# Recognizing a mixed polar and nonpolar surface on an HPr domain

A surface that scatters small hydrophobic patches among charged side chains poses a double problem: a binder must cover the patches while leaving each nearby charge with water or a partner. Here an antibody Fv faced such a site on a bacterial HPr domain-containing protein. All structures and outcomes came from computational prediction, and no binding was measured.

Target sequence: MVSLGNQDCVKSVIVANVYGLHARPAAEFVKLASKFESEILVRKDTLEVNGKSIMGVMMLAAERGSTIHIRARGTDAQQAVEALVRLVADGFGEAYS

Starting Fv: VH: QVQLVQSGAEVKKPGSSVKVSCKASGGSFGRSIISWVRQAPGQGLEWMGWILTVYGITNYAQKFQGRVIITADESSNTAYMELNSLKSEDTAVYYCAKVGLNEEDLYDVLDSFRLAIWGQGTMVTVSS VL: DIVLTQTPLSLPVSLGDQASISCRSSQSLDDDWGLSIFHWYLQKPGQSPKLLIYKISNRASGVPDRFSGSGSGTDFTLKISRVEAEDLGVYFCSQVDYKLTITFGAGTKLELK

Backbone model:
Amino acid sequence: MVSLGNQDCVKSVIVANVYGLHARPAAEFVKLASKFESEILVRKDTLEVNGKSIMGVMMLAAERGSTIHIRARGTDAQQAVEALVRLVADGFGEAYS
Amino acid sequence: QVQLVQSGAEVKKPGSSVKVSCKASGGSFGRSIISWVRQAPGQGLEWMGWILTVYGITNYAQKFQGRVIITADESSNTAYMELNSLKSEDTAVYYCAKVGLNEEDLYDVLDSFRLAIWGQGTMVTVSS
Amino acid sequence: DIVLTQTPLSLPVSLGDQASISCRSSQSLDDDWGLSIFHWYLQKPGQSPKLLIYKISNRASGVPDRFSGSGSGTDFTLKISRVEAEDLGVYFCSQVDYKLTITFGAGTKLELK
């Protein structure tokens, strides 16, 4: 029987790509987030959104240089946070300058 | 072990600018965050801003927004802090400091965001 | 912006004394996401500041176990169980907020009576 332990992981990351978290990076973020069973939340400043919602992620309006925070709760939470942080830190494969 | 070596002391007139350098020795900056902190004589520490060196992304303290420019040159392992429109109140020792240890990945240093390695300081005196 | 208030500003001691330095933040650093970060730095006479304690209670490399940090919410404490001459200097508390901006307290000077 697999344990259903609920992990709760939070990591911070700086948005590096030139245009920030616009529609295409938001879609890539949501696509990746949706592969995990964990609940995914993303926060910028005091605004918290569902990380599996493209409209939610776009509402953050996270520009290049913004710090965002990714929280995952669930059995795969650590793997989810690590994957999403790396996607953001790598700039979604877009230009950095 | 990485050391941060700063440029020498400067004497400046009011209204001028100063540019202090901070060079990594014994390793490279890599994907580093370099912070600048100043200390007026007999006073405490005041954060000015930082730079994520590989991307040139900066974050400035509100007090210095518009007067400070922090840059980095990856090819020379050197960060710079330029302070414009100098006043006598800007007389201080200016420190650079690296977030995290040199061997730590950028992903991990954000967890503590600690100023782990400090330069020796650069005295800037602003007087008529 | 968060303001850090250190008390006392000057702490005269004899060698071998216990010492306790307080830092109070203007806003709780307790966050349900755990994003507020708190550190202590020591600046010995004539030297650059050095990291002493990070994330409230973790000693930096080379820091003796006579140093301990604790606290939560708005109240944080640095304790030295037996003061030695090398411990003299100015202690600064510091916090890092969710935007990765840095604030320092005004400092506490640990000095001989």

Numbering is sequential along each chain. Binder residues are marked VH or VL, and unmarked residues belong to the target. In the starting design, which served as the first lead, VH CDR2 covered I14, VH CDR3 lay along K11 to I14, and VL CDR1 met R43, H69 and R71.

## Candidate 1

With VH Y107->G / VL D31->N, predicted affinity fell sharply. No reliable binding pose emerged. The tyrosine had rested against V85 and the aspartate had formed a salt bridge with R43; removing the ring and the charge together left their separate costs unknown.

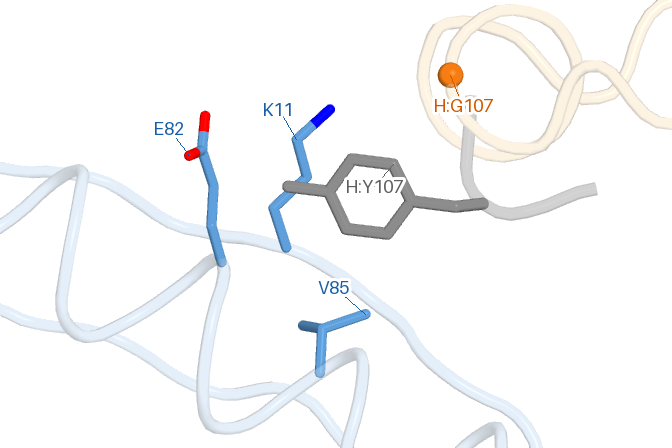
VH Y107->G overlaid on the lead's pose near K11, E82 and V85, with the old side chain gray, the new orange and target residues blue. Each close-up shows one of several predicted models, with close polar atoms joined by dashes; the text counts only contacts that most of the models share.

## Candidate 2

VH R31->Y / VL D32->E was predicted to bind more weakly. VH R31 had grazed A89, whereas tyrosine found no lasting contact. The longer VL E32 traded a backbone hydrogen bond to R71 for a salt bridge, so a new ion pair did not ensure a net gain.

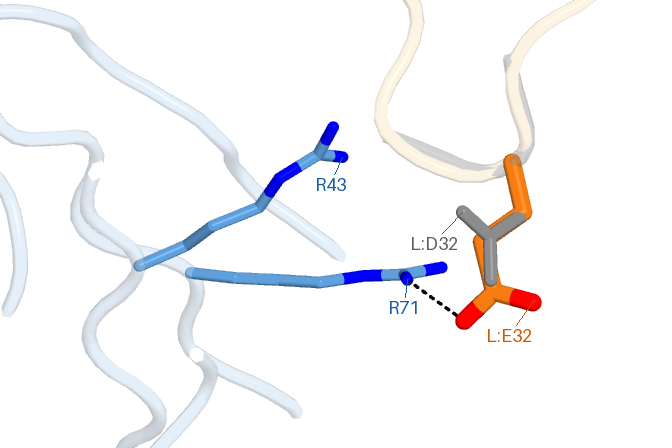
VL D32->E beside target R43 and R71.

## Candidate 3

Predicted affinity dropped steeply for VH I33->E / VH I57->F / VL D31->K / VL L35->I. The complex could not be modelled with confidence. Lysine replaced the acidic partner of R43, making repulsion a plausible cause. However, the other substitutions changed residues touching I14, R64, G65, R43 and H69, and could also have contributed.

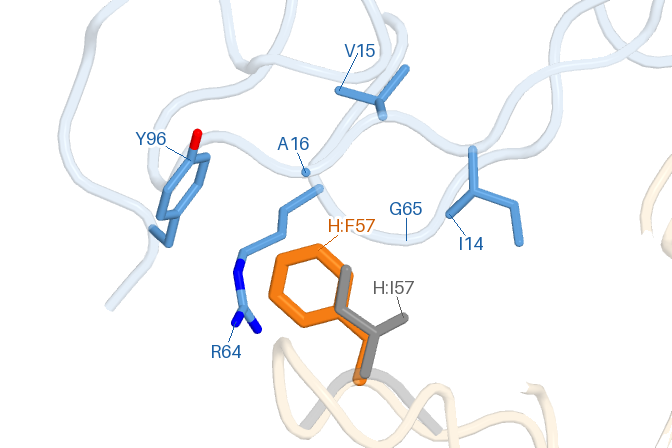
VH I57->F overlaid on the lead's pose near I14, R64 and G65.

## Candidate 4

VH G100->E / VH S112->A was predicted to bind more tightly and became the current lead. Neither position held a steady target contact before or after, but their neighbours rearranged. VH D108 now lay against K11 and hydrogen-bonded to the S12 backbone, while VH V109 paired with S12 backbone to backbone. The VH L110 contact with I14 and the VH D111 salt bridge to K11 disappeared. The substitutions probably acted by reshaping CDR3.

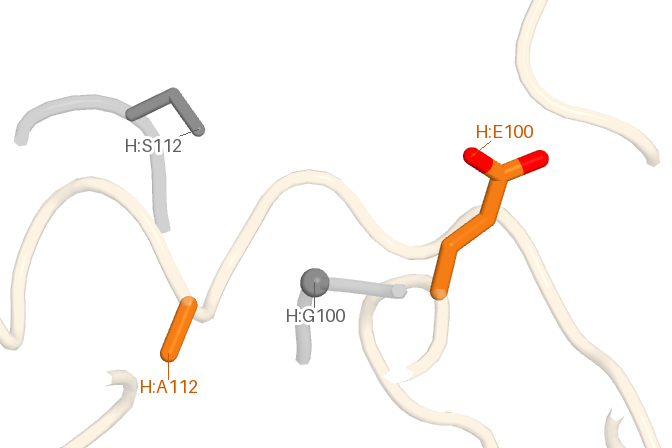
VH G100->E / VH S112->A, with the old binder overlaid on the new pose and no target residue close enough to draw.

## Candidate 5

A large fall in predicted affinity followed VH L52->P / VH Y107->H / VH D108->S / VL L100->I. The Fv docked differently. VH P52 and VL I100 left I14 for M55, M58 and M59. VH H107 lost the tyrosine's contacts along the V85–D90 helix, including a hydrogen bond to D90, and VH S108 no longer held K11 or S12.

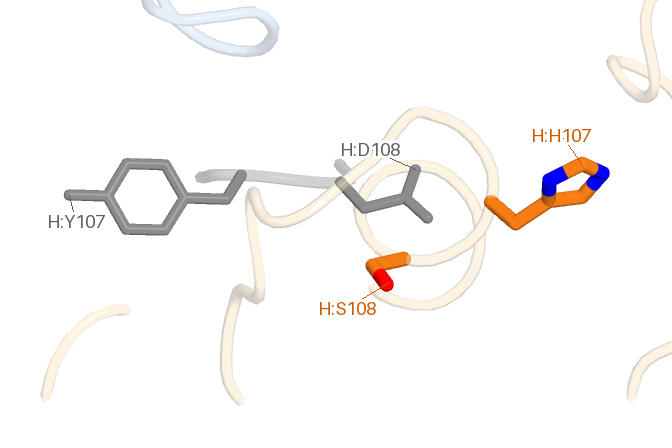
VH Y107->H / VH D108->S, with the old binder overlaid on the new pose and no target residue close enough to draw.

## Candidate 6

VH Y107->Q / VH D108->E was predicted to bind far more weakly. No dependable pose was found. Glutamine offered no ring for the helix, and glutamate lengthened the side chain that had reached the S12 backbone; either change might have unsettled the loop.

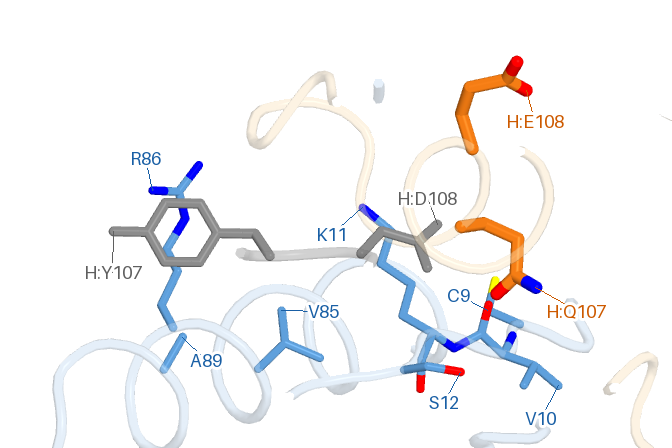
VH Y107->Q / VH D108->E overlaid on the lead's pose near K11, S12, V85 and A89.

## Candidate 7

For VH T53->P / VH V99->I / VH E100->S / VH V109->I, predicted affinity fell greatly. The pose shifted, and VH I109 met I54 and M58 instead of pairing with S12. The other substituted positions had no steady target contact, so any effect of theirs was probably on loop shape.

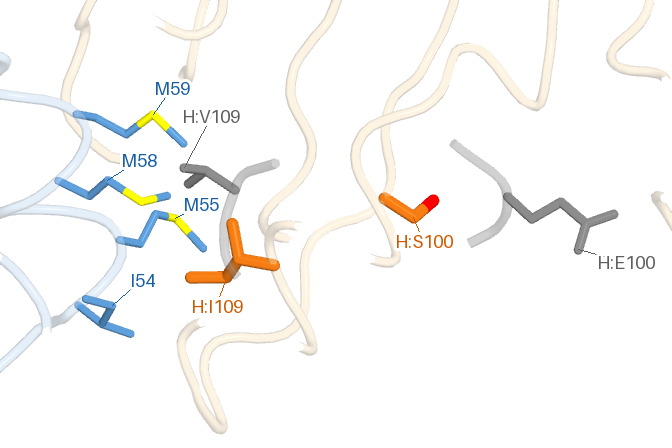
VH V109->I / VH E100->S near I54 and M58, with the old binder overlaid on the new pose.

## Candidate 8

Predicted affinity rose with VH N102->S / VH F113->L / VL I37->Q / VL I56->T, and this candidate became the current lead. None of these positions steadily touched the target in either form. VH V109 even lost its packing against S12, V13 and I14, though it kept its backbone bond. The contacts did not explain the gain.

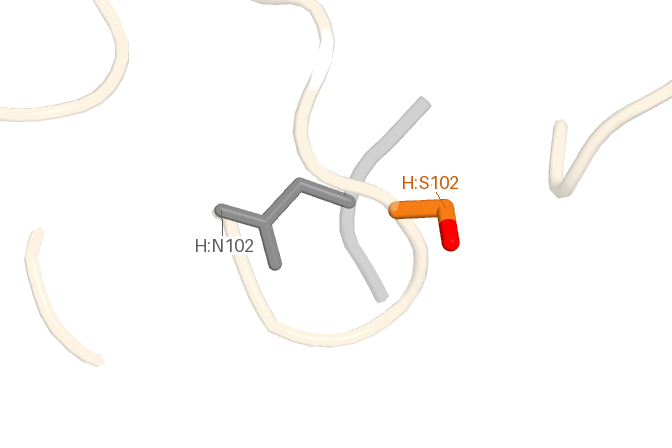
VH N102->S, with no target residue close enough to draw.

## Candidate 9

VH L101->K / VH E104->D left predicted affinity about level, and the lead stood. VH position 101 remained out of contact. The shorter VH D104 lost the salt bridge to R86, while VL D32 gained one to R43. Either the lost pair mattered little or the new one compensated.

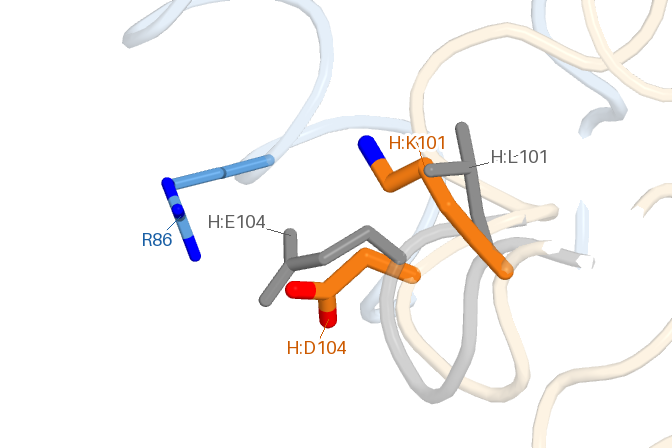
VH E104->D / VH L101->K near target R86.

## Candidate 10

VH L52->Y / VH Y107->E was predicted to bind much more weakly. VH Y52 still touched I14, but VH E107 left the helix and made a backbone hydrogen bond to K11. The pose shifted, separating VL D31 from R43 and VH L106 from A89. A carboxylate may have been unwelcome beside nonpolar V85 and acidic D90.

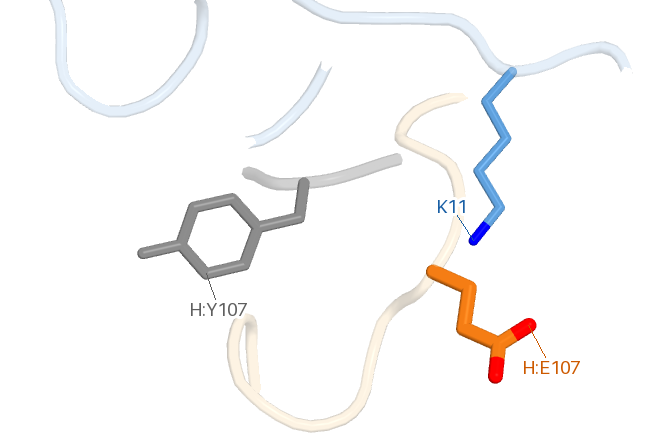
VH Y107->E near K11, with the old binder overlaid on the new pose.

## Candidate 11

Predicted affinity declined steeply with VH Y55->F / VH D108->E / VL D32->S / VL L35->F. Lacking a hydroxyl, VH F55 lost the hydrogen bond to the A89 backbone, along with packing against A89 and Y96. VL S32 lost the lead's salt bridge to R71. VH E108 kept the aspartate's contacts, and VL F35 added V10 and R43, but extra packing apparently could not offset the losses.

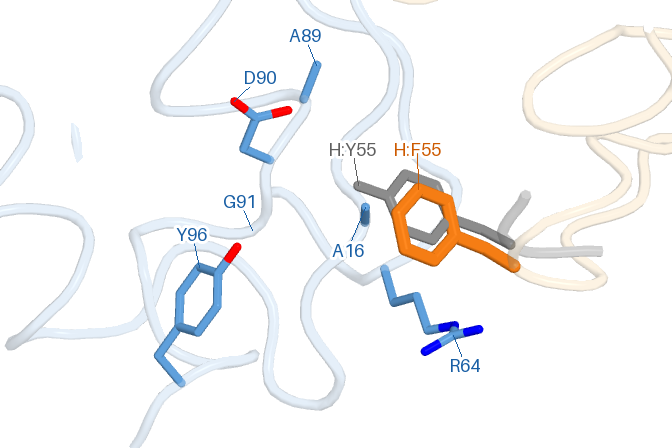
VH Y55->F among A16, R64, A89 and Y96.

## Candidate 12

VH Y107->G / VL L100->S was predicted to bind about as tightly as the lead, which was retained. Glycine gave up most of the helix contact, while serine hydrogen-bonded to T67 where leucine had packed. VH I57 gained A16, and VH V109 regained S12 and V13. The tyrosine thus appeared dispensable here, hinting that VL D31->N mattered in candidate 1, although the background differed.

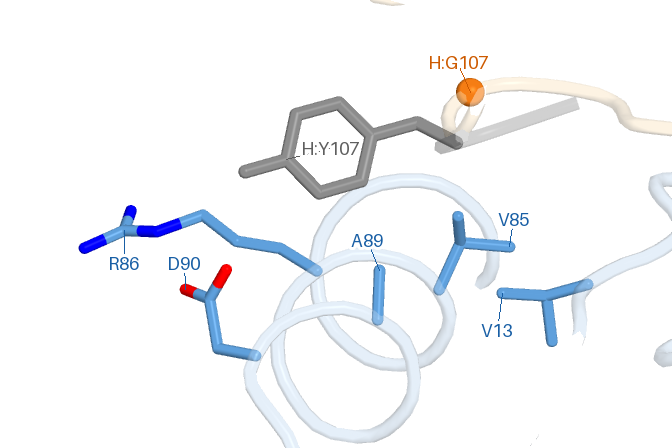
VH Y107->G near V13, V85, R86, A89 and D90.

## Candidate 13

With VH L52->Y / VH D108->E / VL W33->D / VL Y98->N, the Fv was predicted to bind far more weakly. It adopted another pose, with VL D33 paired to R24, VL N98 near H22, VH Y52 against M55 and VH E108 out of contact. Aspartate could hardly have replaced the broad indole that had covered L41, V42, R43, E48, H69 and R71.

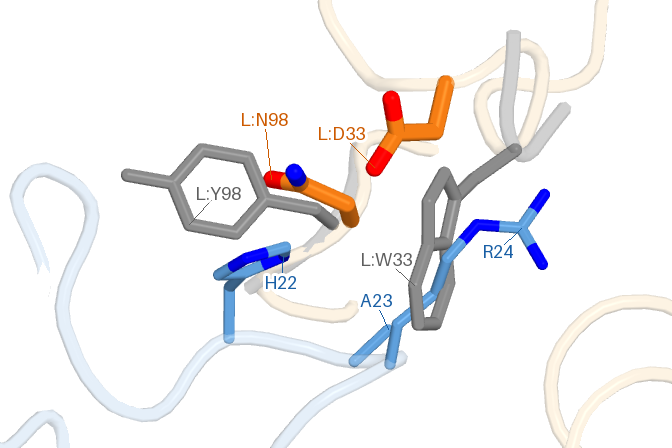
VL W33->D / VL Y98->N near H22, A23 and R24, with the old binder overlaid on the new pose.

## Candidate 14

VH Y55->Q / VH Y107->D / VL W33->Y / VL Y98->G brought a large fall in predicted affinity. VH Q55 lost A89, and VH D107 left the helix for K11. VL Y33 kept much of the tryptophan's footprint but not L41 or V42, while VL G98 kept its backbone bond to H69 but lost D45. The cost may have been spread over several of these aromatic positions.

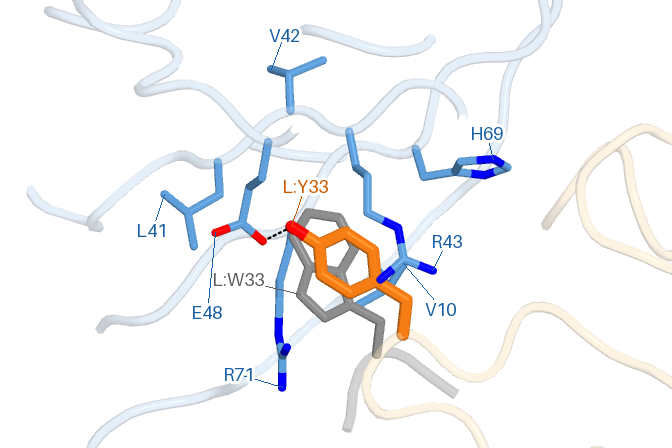
VL W33->Y among L41, V42, R43, E48, H69 and R71.

## Candidate 15

VH L52->I / VL L35->T / VL Y98->L / VL L100->Y was predicted to bind much more weakly. VH I52 and VL T35 stayed against I14 and H69, respectively, and VL Y100 added hydrogen bonds to the V13 and I68 backbones. Yet VL L98 lost D45 and the backbone bond to H69, and VL D32 lost its salt bridge to R71. The bulkier VL Y100 may have displaced its neighbours.

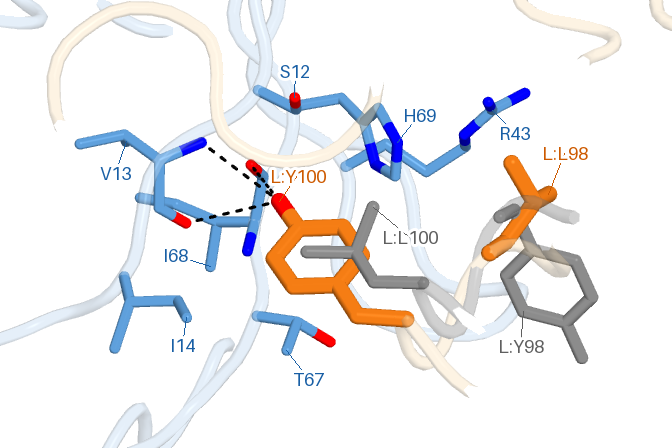
VL L100->Y / VL Y98->L near V13, I14, T67, I68 and H69.

## Candidate 16

Predicted affinity was essentially unchanged by VH R31->K / VH D108->H, and the lead was kept. Lysine lost the arginine's salt bridge to D90. Histidine hydrogen-bonded to K11 instead of S12, and VH V109 exchanged its backbone bond for packing against S12 and I14. That strand seemed to accept more than one arrangement.

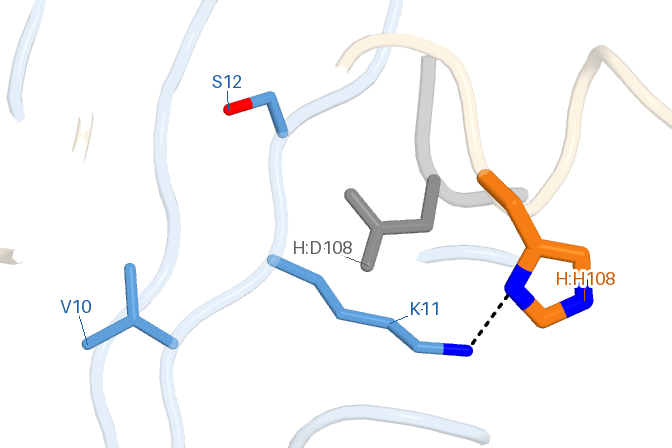
VH D108->H beside V10, K11 and S12.

## What the target asked of a binder

Candidate 8 was the best design, predicted to bind far more tightly than the starting Fv, with a confidently modelled interface. It carried VH G100->E / VH S112->A and VH N102->S / VH F113->L / VL I37->Q / VL I56->T.

Final Fv: VH: QVQLVQSGAEVKKPGSSVKVSCKASGGSFGRSIISWVRQAPGQGLEWMGWILTVYGITNYAQKFQGRVIITADESSNTAYMELNSLKSEDTAVYYCAKVELSEEDLYDVLDALRLAIWGQGTMVTVSS VL: DIVLTQTPLSLPVSLGDQASISCRSSQSLDDDWGLSQFHWYLQKPGQSPKLLIYKTSNRASGVPDRFSGSGSGTDFTLKISRVEAEDLGVYFCSQVDYKLTITFGAGTKLELK

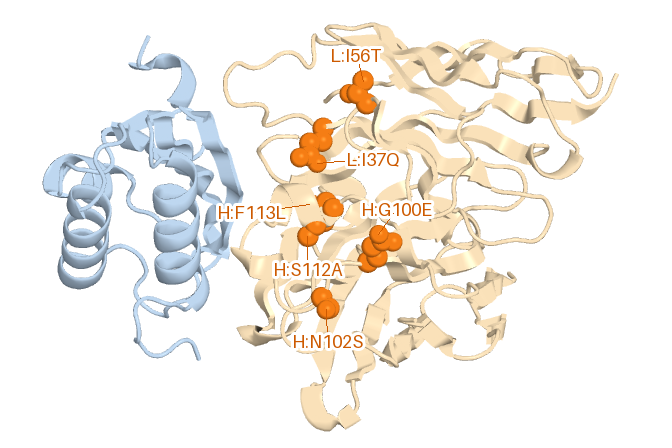
The final complex, with the target pale blue, the binder pale orange and side chains differing from the start as orange spheres.

Because substitutions came in groups, preferences at single positions remained inferences. The predictions favored hydrophobic cover for I14 from VH W50, L52 and I57, and a tyrosine at VH 55 to reach the A89 backbone. On the light chain they favored the broad ring of VL W33, aspartates at VL 31 and 32 facing R43 and R71, and VL L35 and Y98 beside H69. VH D108 and V109 held the strand at K11 and S12, and VH Y107 covered the helix.

Glycine at VH 107, histidine at VH 108 and serine at VL 100 were tolerated in particular combinations, as was losing the salt bridge to R86 or D90. The predictions disfavored candidates that removed the VL D31 charge, replaced VH L52, VH Y55, VL W33 or VL Y98, or placed an acid at VH 107 or glutamate at VH 108. Above all, they favored keeping the central contacts while varying the non-contacting loop residues around them, though such changes could also do harm.